Designing an antibody against a sigma-70 region 4 domain protein

A surface that mixes hydrophobic side chains with acids and bases poses a chemical problem: a binder must cover the oily parts without stripping water from charges it cannot pair. The target here, an RNA polymerase sigma-70 region 4 domain-containing protein from Gammaproteobacteria, offers such a surface across its helices and loops.

Target sequence: MKKSTRAEIDAQISALATGVTLTAQAIQQQKALSNATAKATWETLSRREKPVFVKSLRGDGYTQSEIGEMVGRSQSAISQYEKKYDSQNPKKDD

Starting antibody Fv: VH: EVQLVESGGGLVQPGGSLRLSCAASGYISFLVLIHWVRQAPGKGLEWVARVVPGFDIISYNQKFKGRFTLSVDNSKNTAYLQMNSLRAEDTAVYYCAREFLSWWGQGTLVTVSS VL: DIQMTQSPSSLSASVGDRVTITCRSSQSIDDDDGYTRLHWYQQKPGKAPKLLIYTVSNLQSGVPSRFSGSGSGTDFTLTISSLQPEDFATYFCSQLYDATQTFGQGTKVEIK

Computed backbone of the complex, before any changes:
Amino acid sequence: MKKSTRAEIDAQISALATGVTLTAQAIQQQKALSNATAKATWETLSRREKPVFVKSLRGDGYTQSEIGEMVGRSQSAISQYEKKYDSQNPKKDD
Amino acid sequence: EVQLVESGGGLVQPGGSLRLSCAASGYISFLVLIHWVRQAPGKGLEWVARVVPGFDIISYNQKFKGRFTLSVDNSKNTAYLQMNSLRAEDTAVYYCAREFLSWWGQGTLVTVSS
Amino acid sequence: DIQMTQSPSSLSASVGDRVTITCRSSQSIDDDDGYTRLHWYQQKPGKAPKLLIYTVSNLQSGVPSRFSGSGSGTDFTLTISSLQPEDFATYFCSQLYDATQTFGQGTKVEIK
Repeated sequence: MKKSTRAEIDAQISALATGVTLTAQAIQQQKALSNATAKATWETLSRREKPVFVKSLRGDGYTQSEIGEMVGRSQSAISQYEKKYDSQNPKKDD
Repeated sequence: EVQLVESGGGLVQPGGSLRLSCAASGYISFLVLIHWVRQAPGKGLEWVARVVPGFDIISYNQKFKGRFTLSVDNSKNTAYLQMNSLRAEDTAVYYCAREFLSWWGQGTLVTVSS
Repeated sequence: DIQMTQSPSSLSASVGDRVTITCRSSQSIDDDDGYTRLHWYQQKPGKAPKLLIYTVSNLQSGVPSRFSGSGSGTDFTLTISSLQPEDFATYFCSQLYDATQTFGQGTKVEIK
């Protein structure tokens, strides 16, 4: 499930990039739309939901810096959300 | 840009059930936070539930006491609102909307009547 | 739940009038993440609501600059500086701060 989220983003980007008429500008526009959507969702999430969102993306292999870029926050802010999740929600690492 | 398409409204008798759909389509639709909001004829707006389909993040208005259940089909990026034990007061237009309610669908009418 | 109370419930106004609508929450909705999730919507008969102002004072793209928002804590205001014919509608505030999100009861703005 977590890997499917990153894989879905990558698959959509790859599918667009394999189009015969795609340009570097079109690829950059798709990346910008991805970040705009993630940022809008992020700004809607509650204090309790933001740690879950961060942890889910971390589990899908996104770095804290990548998540920060997606949602318009610093890496250190993302790190604090991940720490909040870990301290309050013991994770099963199995 | 992500588009939302509502469907599933109709006429149902009291005590009946109905399932509404809100399909998110377009690029990166699984990141989109989706709400259900309803409006009874001539009345105000009432928030029902929300979900981020790809993330297991679901919240409910507790007023509905488990009669309404939100589920997702991640392969279709679709949120479903299952409405059970319907009553006349559940008659409303049901909207789906994105994020901080920044875009709203056209709504689907649910009528609960004998 | 956080109750949102709008005032007035309805008003009559002429084109060119300055219109002020207030929204009061039953408790502070200022958040420690720097966002106050108080939003304003316009709804015309038979249509879905449309976002006007988000996070208290930010104008949504495509919304005329005669609309503005202000406030903090529990008291919030939507202002239309010079009412136009297309502005006759019902206006709602909402809070998305709490787990259960709520709306004001609406303010109907009618032509005088």

Every structure and binding effect below is computed rather than measured. Numbering is sequential along each chain. Antibody residues are marked heavy-chain or light-chain, and unmarked residues belong to the target. Each round alters the working design, the best one so far.

1. Problem: Heavy-chain Glu99 rests against Ala40. What happens when E99Q removes its charge? Solution: The modelled interface deteriorates, and the starting design stays. No reliable binding pose emerges, so contacts cannot explain why.

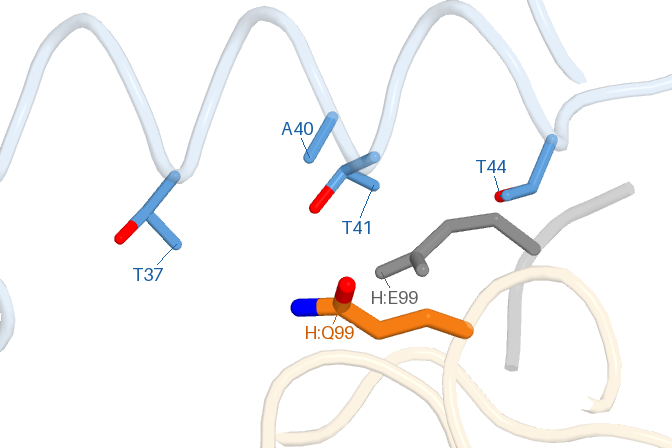
Heavy-chain E99Q near Thr37, Ala40 and Thr41, with the old side chain gray, the new one orange and target residues blue. In every panel, a dashed line is a polar contact in that particular model; some don't hold up in repeat predictions, and the text doesn't count them.

2. Problem: Heavy-chain Phe55 touches Thr5, Phe53, Ser56 and Leu57, and heavy-chain Phe100 meets Ala40 and Thr44. Light-chain Arg37 hydrogen-bonds to the Glu43 backbone, near Lys50. What do heavy-chain F55L and F100R with light-chain R37Q do? Solution: The modelled interface improves, and all three carry forward. The pose shifts, heavy-chain Arg100 forms a salt bridge with Glu43, and light-chain Gln37 bonds to the Glu43 and Leu45 backbones. Heavy-chain Leu55 loses only Thr5. Adding a charge pair and easing repulsion with Lys50 may both help.

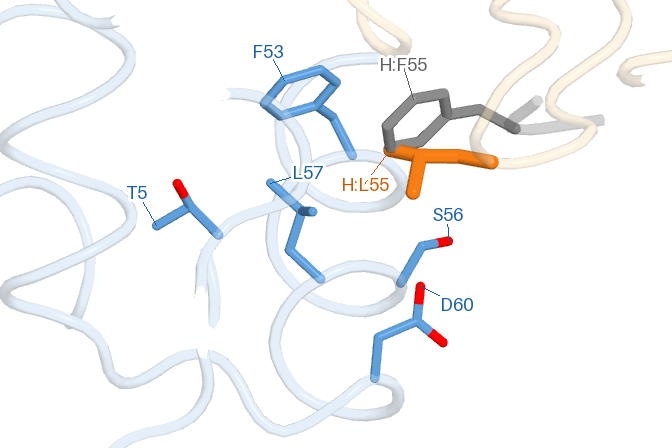
Heavy-chain F55L beside Phe53, Ser56 and Leu57.

3. Problem: Heavy-chain Phe30 touches Arg6 and Leu57, heavy-chain Leu33 covers Thr41, Thr44 and Leu45, and heavy-chain Arg50 pairs with Glu49. How do F30L, L33V and R50K fare? Solution: The set is predicted to be deleterious and is dropped. Heavy-chain Lys50 keeps the salt bridge, but heavy-chain Leu30 moves to Glu8 and heavy-chain Val33 reaches only Thr41. Thinner hydrophobic packing is a plausible cause.

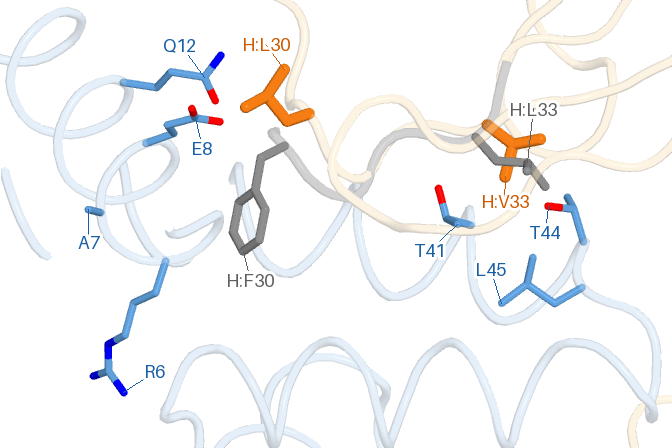
Heavy-chain L33V and F30L with Glu8, Thr41, Thr44 and Leu45.

4. Problem: Heavy-chain Glu99 contacts Ala40, light-chain Tyr97 lies against Arg47, and light-chain Ala99 grazes Ser46 and Arg48. What comes of heavy-chain E99Q with light-chain Y97W and A99D? Solution: This combination is predicted to be beneficial and joins the working design. Heavy-chain Gln99 hydrogen-bonds to Thr41 and the Thr37 backbone, light-chain Trp97 stays on Arg47, and light-chain Asp99 bonds to Ser46 while touching Arg48. Since E99Q alone scored a predicted loss, its effect may depend on context, or its companions may outweigh it.

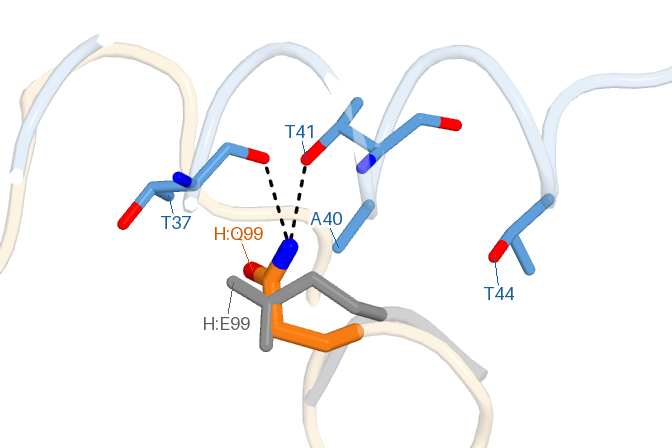
Heavy-chain E99Q among Thr37, Ala40, Thr41 and Thr44.

5. Problem: Heavy-chain Leu55 covers Phe53, Ser56 and Leu57, while light-chain Trp97 and Asp99 span Ser46 to Arg48. What if heavy-chain L55F and light-chain W97Y and D99A restore the originals? Solution: The modelled interface deteriorates sharply, so the reversals are discarded. Both aromatic rings keep their partners, but light-chain Ala99 cannot make the Ser46 bond, and heavy-chain Leu33 loses Thr41. Those losses may account for the decline.

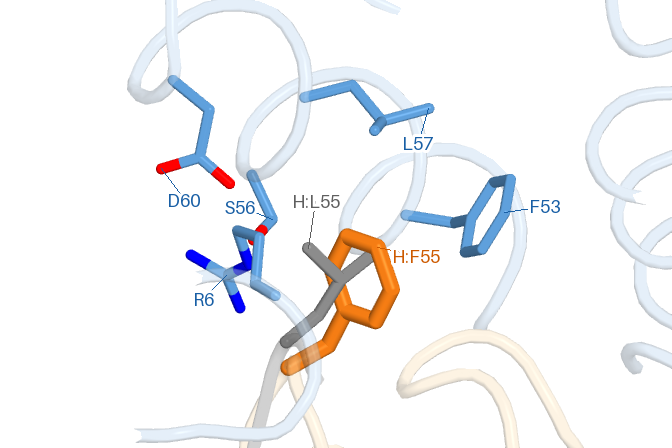
Heavy-chain L55F beside Phe53, Ser56 and Leu57.

6. Problem: Heavy-chain Leu33 sits against Thr41, Thr44 and Leu45. How does a small polar residue, L33S, do here? Solution: It is predicted to be strongly deleterious, and leucine stays. Serine only brushes Thr44, and neighbouring contacts with Thr37 and Ala40 disappear. As the valine also suggests, this spot seems to need leucine's nonpolar reach.

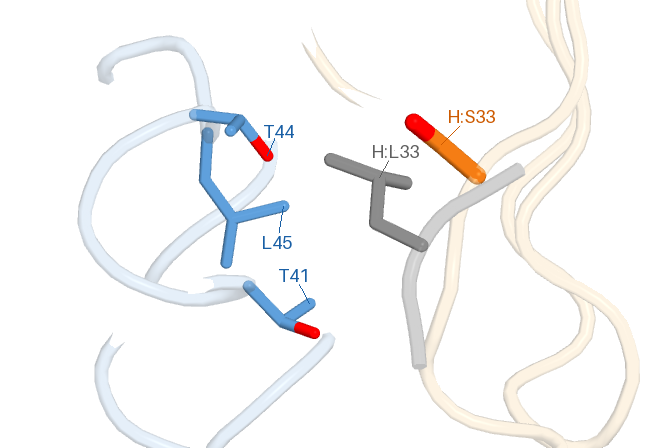
Heavy-chain L33S facing Thr41, Thr44 and Leu45.

7. Problem: Heavy-chain Leu31 meets Ala38, Thr41 and Phe53, light-chain Asp33 engages Lys50, Arg73 and Tyr81, and light-chain Leu96 touches Ser46. What follows from heavy-chain L31M with light-chain D33S and L96N? Solution: The modelled interface deteriorates greatly, and none is kept. Heavy-chain Met31 trades Phe53 for Met70, and light-chain Asn96 bonds to the Thr44 backbone. Light-chain Ser33 gives up the salt bridges to Lys50 and Arg73, a likely cost, though not one tested alone.

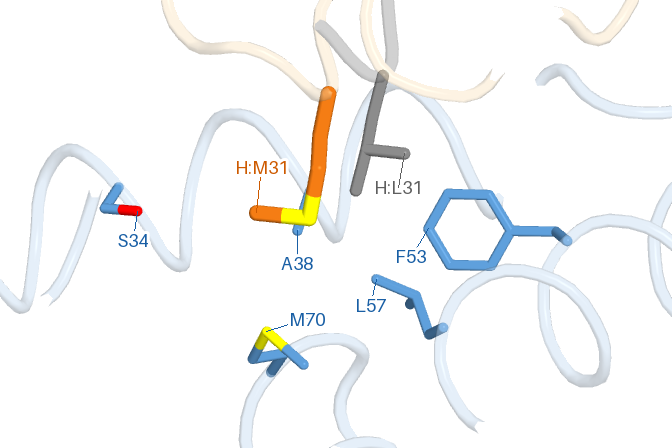
Heavy-chain L31M with Ala38, Phe53 and Met70.

8. Problem: Heavy-chain Phe30 touches Leu57, light-chain Asp31 pairs with Arg47, and light-chain Leu96 meets Ser46. What about heavy-chain F30L with light-chain D31E and L96I? Solution: The trio is predicted to be neutral, leaving the working design as it is. Heavy-chain Leu30 turns to Glu8, light-chain Glu31 pairs with Lys50, and light-chain Ile96 adds Thr44. These conservative changes may simply exchange comparable contacts.

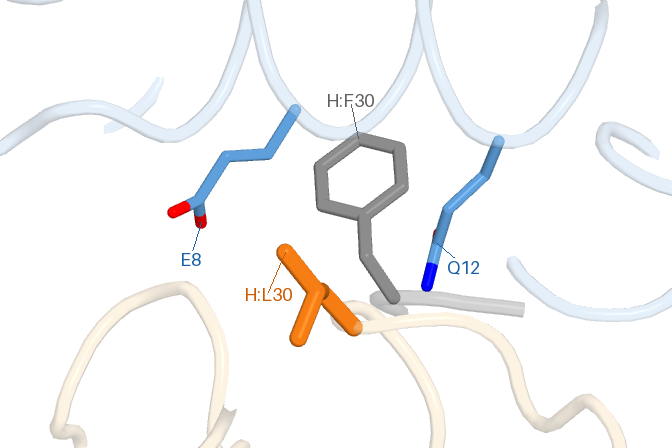
Heavy-chain F30L near Glu8 and Gln12, with the old binder overlaid on the new pose.

9. Problem: Heavy-chain Ile57 lies on Val52 and Phe53. What does the larger side chain of I57Y do? Solution: The modelled interface deteriorates markedly, so isoleucine remains. Tyrosine contacts Glu49 and Val52 but leaves Phe53, and heavy-chain Ser59 loses its hydrogen bond to Glu49. The ring probably fits poorly and disturbs its polar neighbours.

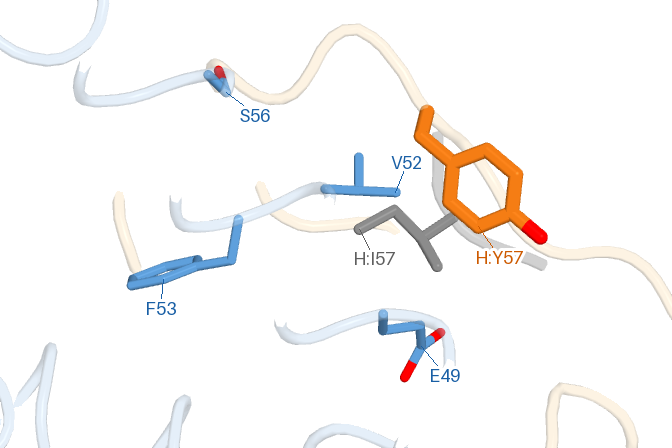
Heavy-chain I57Y beside Glu49, Val52 and Phe53.

10. Problem: Heavy-chain Tyr27 has no lasting contact, while heavy-chain Arg50 and Arg100 pair with the target's Glu49 and Glu43. How do Y27R, R50G and R100S play out? Solution: They are predicted to be highly deleterious and are set aside. No dependable pose is found, so blaming the removal of the salt-bridging arginines is only an inference.

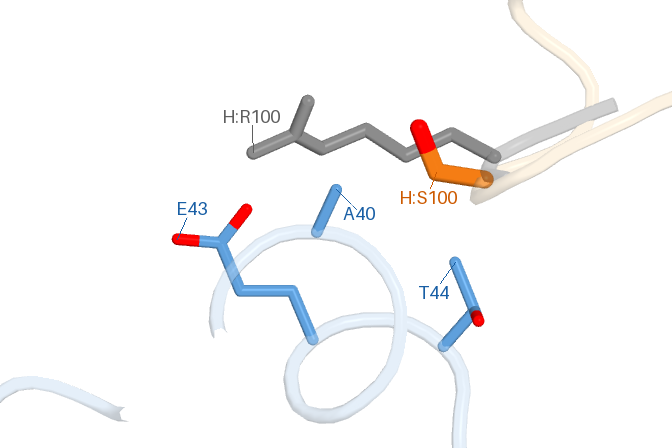
Heavy-chain R100S near Ala40, Glu43 and Thr44.

11. Problem: Light-chain Leu96 leans on Ser46. What is the effect of L96T? Solution: The modelled interface improves, and the change is adopted. Threonine both nestles against Thr44 and hydrogen-bonds to its backbone, whereas isoleucine and asparagine each do only one of these. That dual role may explain the gain. Nearby, Lys50 switches from light-chain Asp33 to light-chain Asp31 and Gln37.

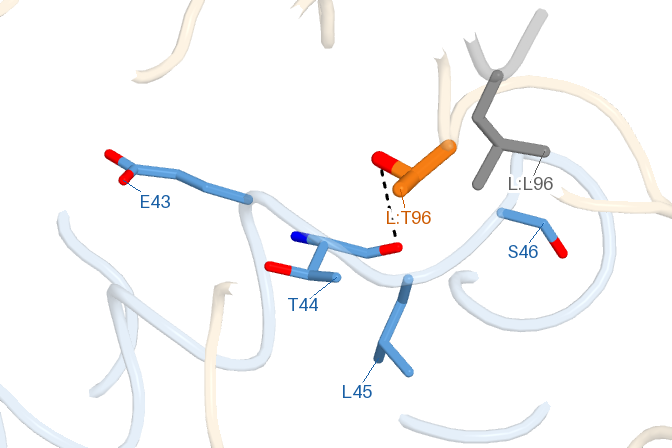
Light-chain L96T alongside Thr44, Leu45 and Ser46.

12. Problem: Light-chain Asp31 now forms a salt bridge with Lys50. What if D31F puts a ring there? Solution: This change is predicted to be severely deleterious, and aspartate is retained. Phenylalanine touches Ser46, Arg47 and Lys50, but the salt bridge goes, as do hydrogen bonds from light-chain Gln37 to Lys50 and light-chain Thr96 to Thr44. Extra packing apparently cannot replace polar pairing on this basic patch.

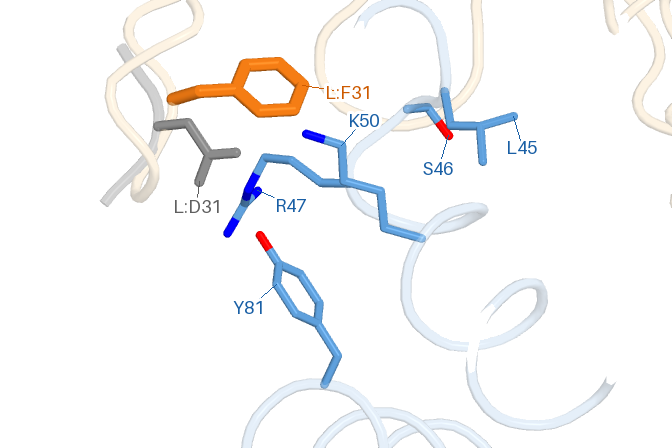
Light-chain D31F with Ser46, Arg47 and Lys50.

13. Problem: Light-chain Asp30 has no stable partner, light-chain Thr96 holds Thr44, and light-chain Trp97 meets Arg47 through side chain and backbone. Where do D30T, T96Q and W97Y lead? Solution: The modelled interface deteriorates, and the working design stands. Light-chain Thr30 remains unengaged, while light-chain Gln96 and Tyr97 only skim their partners. The lost packing and backbone bonds probably matter.

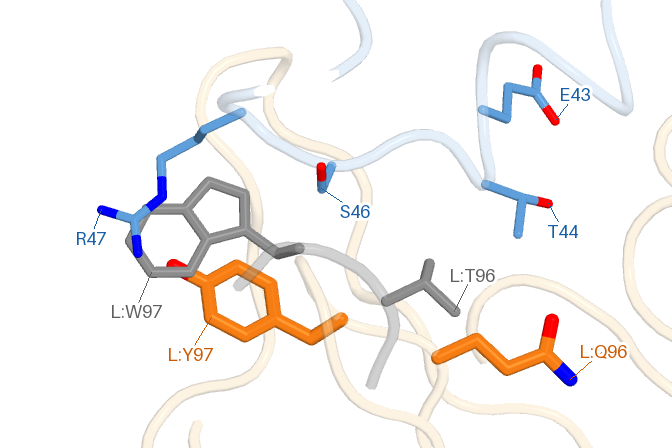
Light-chain T96Q and W97Y near Thr44, Ser46 and Arg47.

14. Problem: Light-chain Asp33 engages Arg73 and Tyr81, light-chain Tyr35 touches Glu43 and bonds to Arg73, and light-chain Asp99 pairs with Arg48. What do D33N, Y35F and D99T bring? Solution: Together they are predicted to be strongly deleterious and are dropped. Light-chain Asn33 still makes hydrogen bonds and light-chain Phe35 still packs, but the salt bridges to Arg73 and Arg48 vanish along with the tyrosine's hydroxyl bond. Weaker charge pairing is a likely reason.

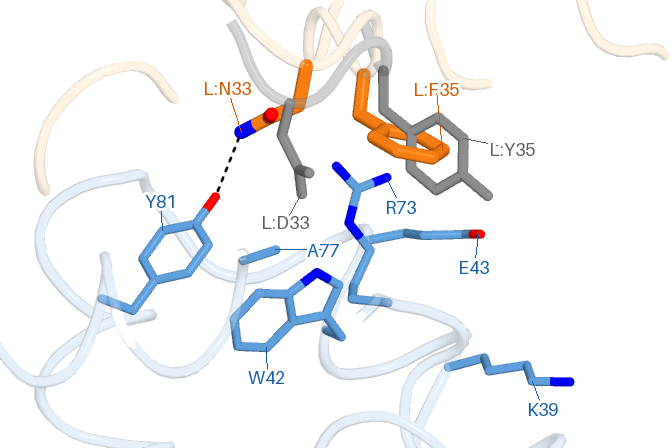
Light-chain D33N and Y35F with Glu43, Arg73 and Tyr81.

15. Problem: Heavy-chain Tyr27 lacks a steady partner, light-chain Asp33 holds Arg73 and Tyr81, and light-chain Asp98 pairs with Arg47. How does heavy-chain Y27R fare with light-chain D33N and D98G? Solution: The result is predicted to be neutral, and nothing carries forward. Heavy-chain Arg27 stays free, light-chain Asn33 finds Ala77 and Gln80, and light-chain Gly98 grazes Ser46. New contacts between light-chain Asp32 and the target's Tyr81 may offset the lost salt bridges.

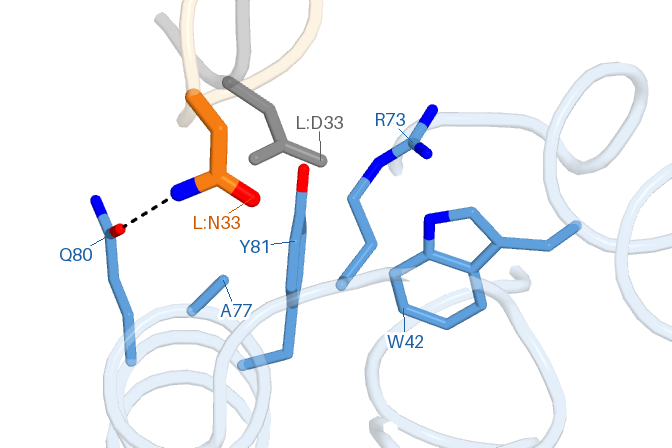
Light-chain D33N among Arg73, Ala77, Gln80 and Tyr81.

16. Problem: Heavy-chain Phe30 touches Thr5, Leu57 and Tyr62, light-chain Asp31 pairs with Lys50, and light-chain Asp33 holds Arg73 and Tyr81. What results from heavy-chain F30L with light-chain D31E and D33N? Solution: The modelled interface deteriorates steeply, and the set is discarded. Heavy-chain Leu30 moves to Glu8, light-chain Glu31 merely rests on Arg47, and light-chain Asn33 keeps only Tyr81. Each change appears earlier in a neutral set, so losing the Lys50 and Arg73 salt bridges together may be what hurts.

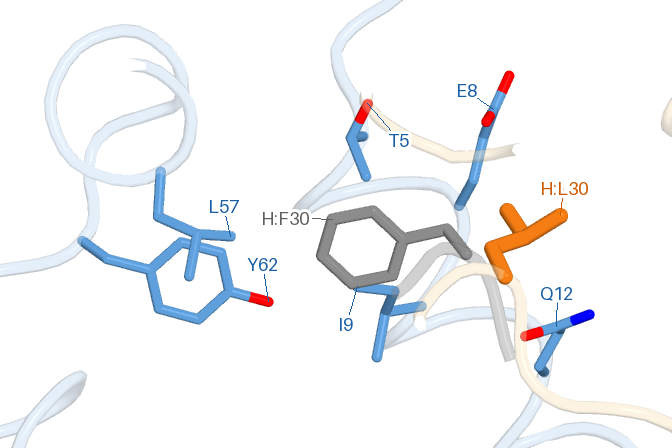
Heavy-chain F30L with Thr5, Glu8, Leu57 and Tyr62.

The best design comes from round 11, and its confidently modelled interface is predicted to be far better than the starting one. It carries heavy-chain F55L, E99Q and F100R, and light-chain R37Q, L96T, Y97W and A99D.

Final sequence: VH: EVQLVESGGGLVQPGGSLRLSCAASGYISFLVLIHWVRQAPGKGLEWVARVVPGLDIISYNQKFKGRFTLSVDNSKNTAYLQMNSLRAEDTAVYYCARQRLSWWGQGTLVTVSS VL: DIQMTQSPSSLSASVGDRVTITCRSSQSIDDDDGYTQLHWYQQKPGKAPKLLIYTVSNLQSGVPSRFSGSGSGTDFTLTISSLQPEDFATYFCSQTWDDTQTFGQGTKVEIK

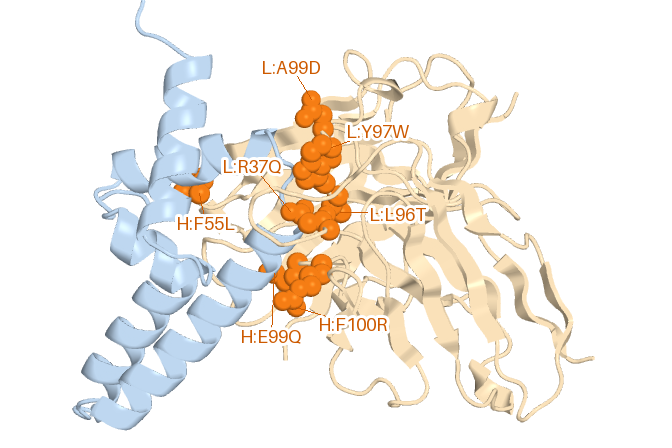
The final complex, with the target pale blue, the binder pale orange and side chains that differ from the start as orange spheres.

What does this target want? Along its helices, the predictions favor well-fitted aliphatic side chains: heavy-chain Leu33 against Thr41, Thr44 and Leu45, and heavy-chain Leu31, Leu55 and Ile57 around Phe53. They also favor heavy-chain Arg50 and Arg100 opposite the acids Glu49 and Glu43.

Facing the basic Arg47, Arg48, Lys50 and Arg73, they favor light-chain aspartates, particularly at 31, with less direct support at 33 and 99, and light-chain Trp97 lying on Arg47. The backbone from Glu43 to Leu45 suits neutral hydrogen-bonding partners, light-chain Gln37 and Thr96.

The clearest evidence comes from single changes. These predictions favor threonine at light-chain 96 and argue against a small polar residue at heavy-chain 33 or an aromatic ring at heavy-chain 57 or light-chain 31. The other preferences rest on grouped changes, which suggest caution about removing several charge pairs at once.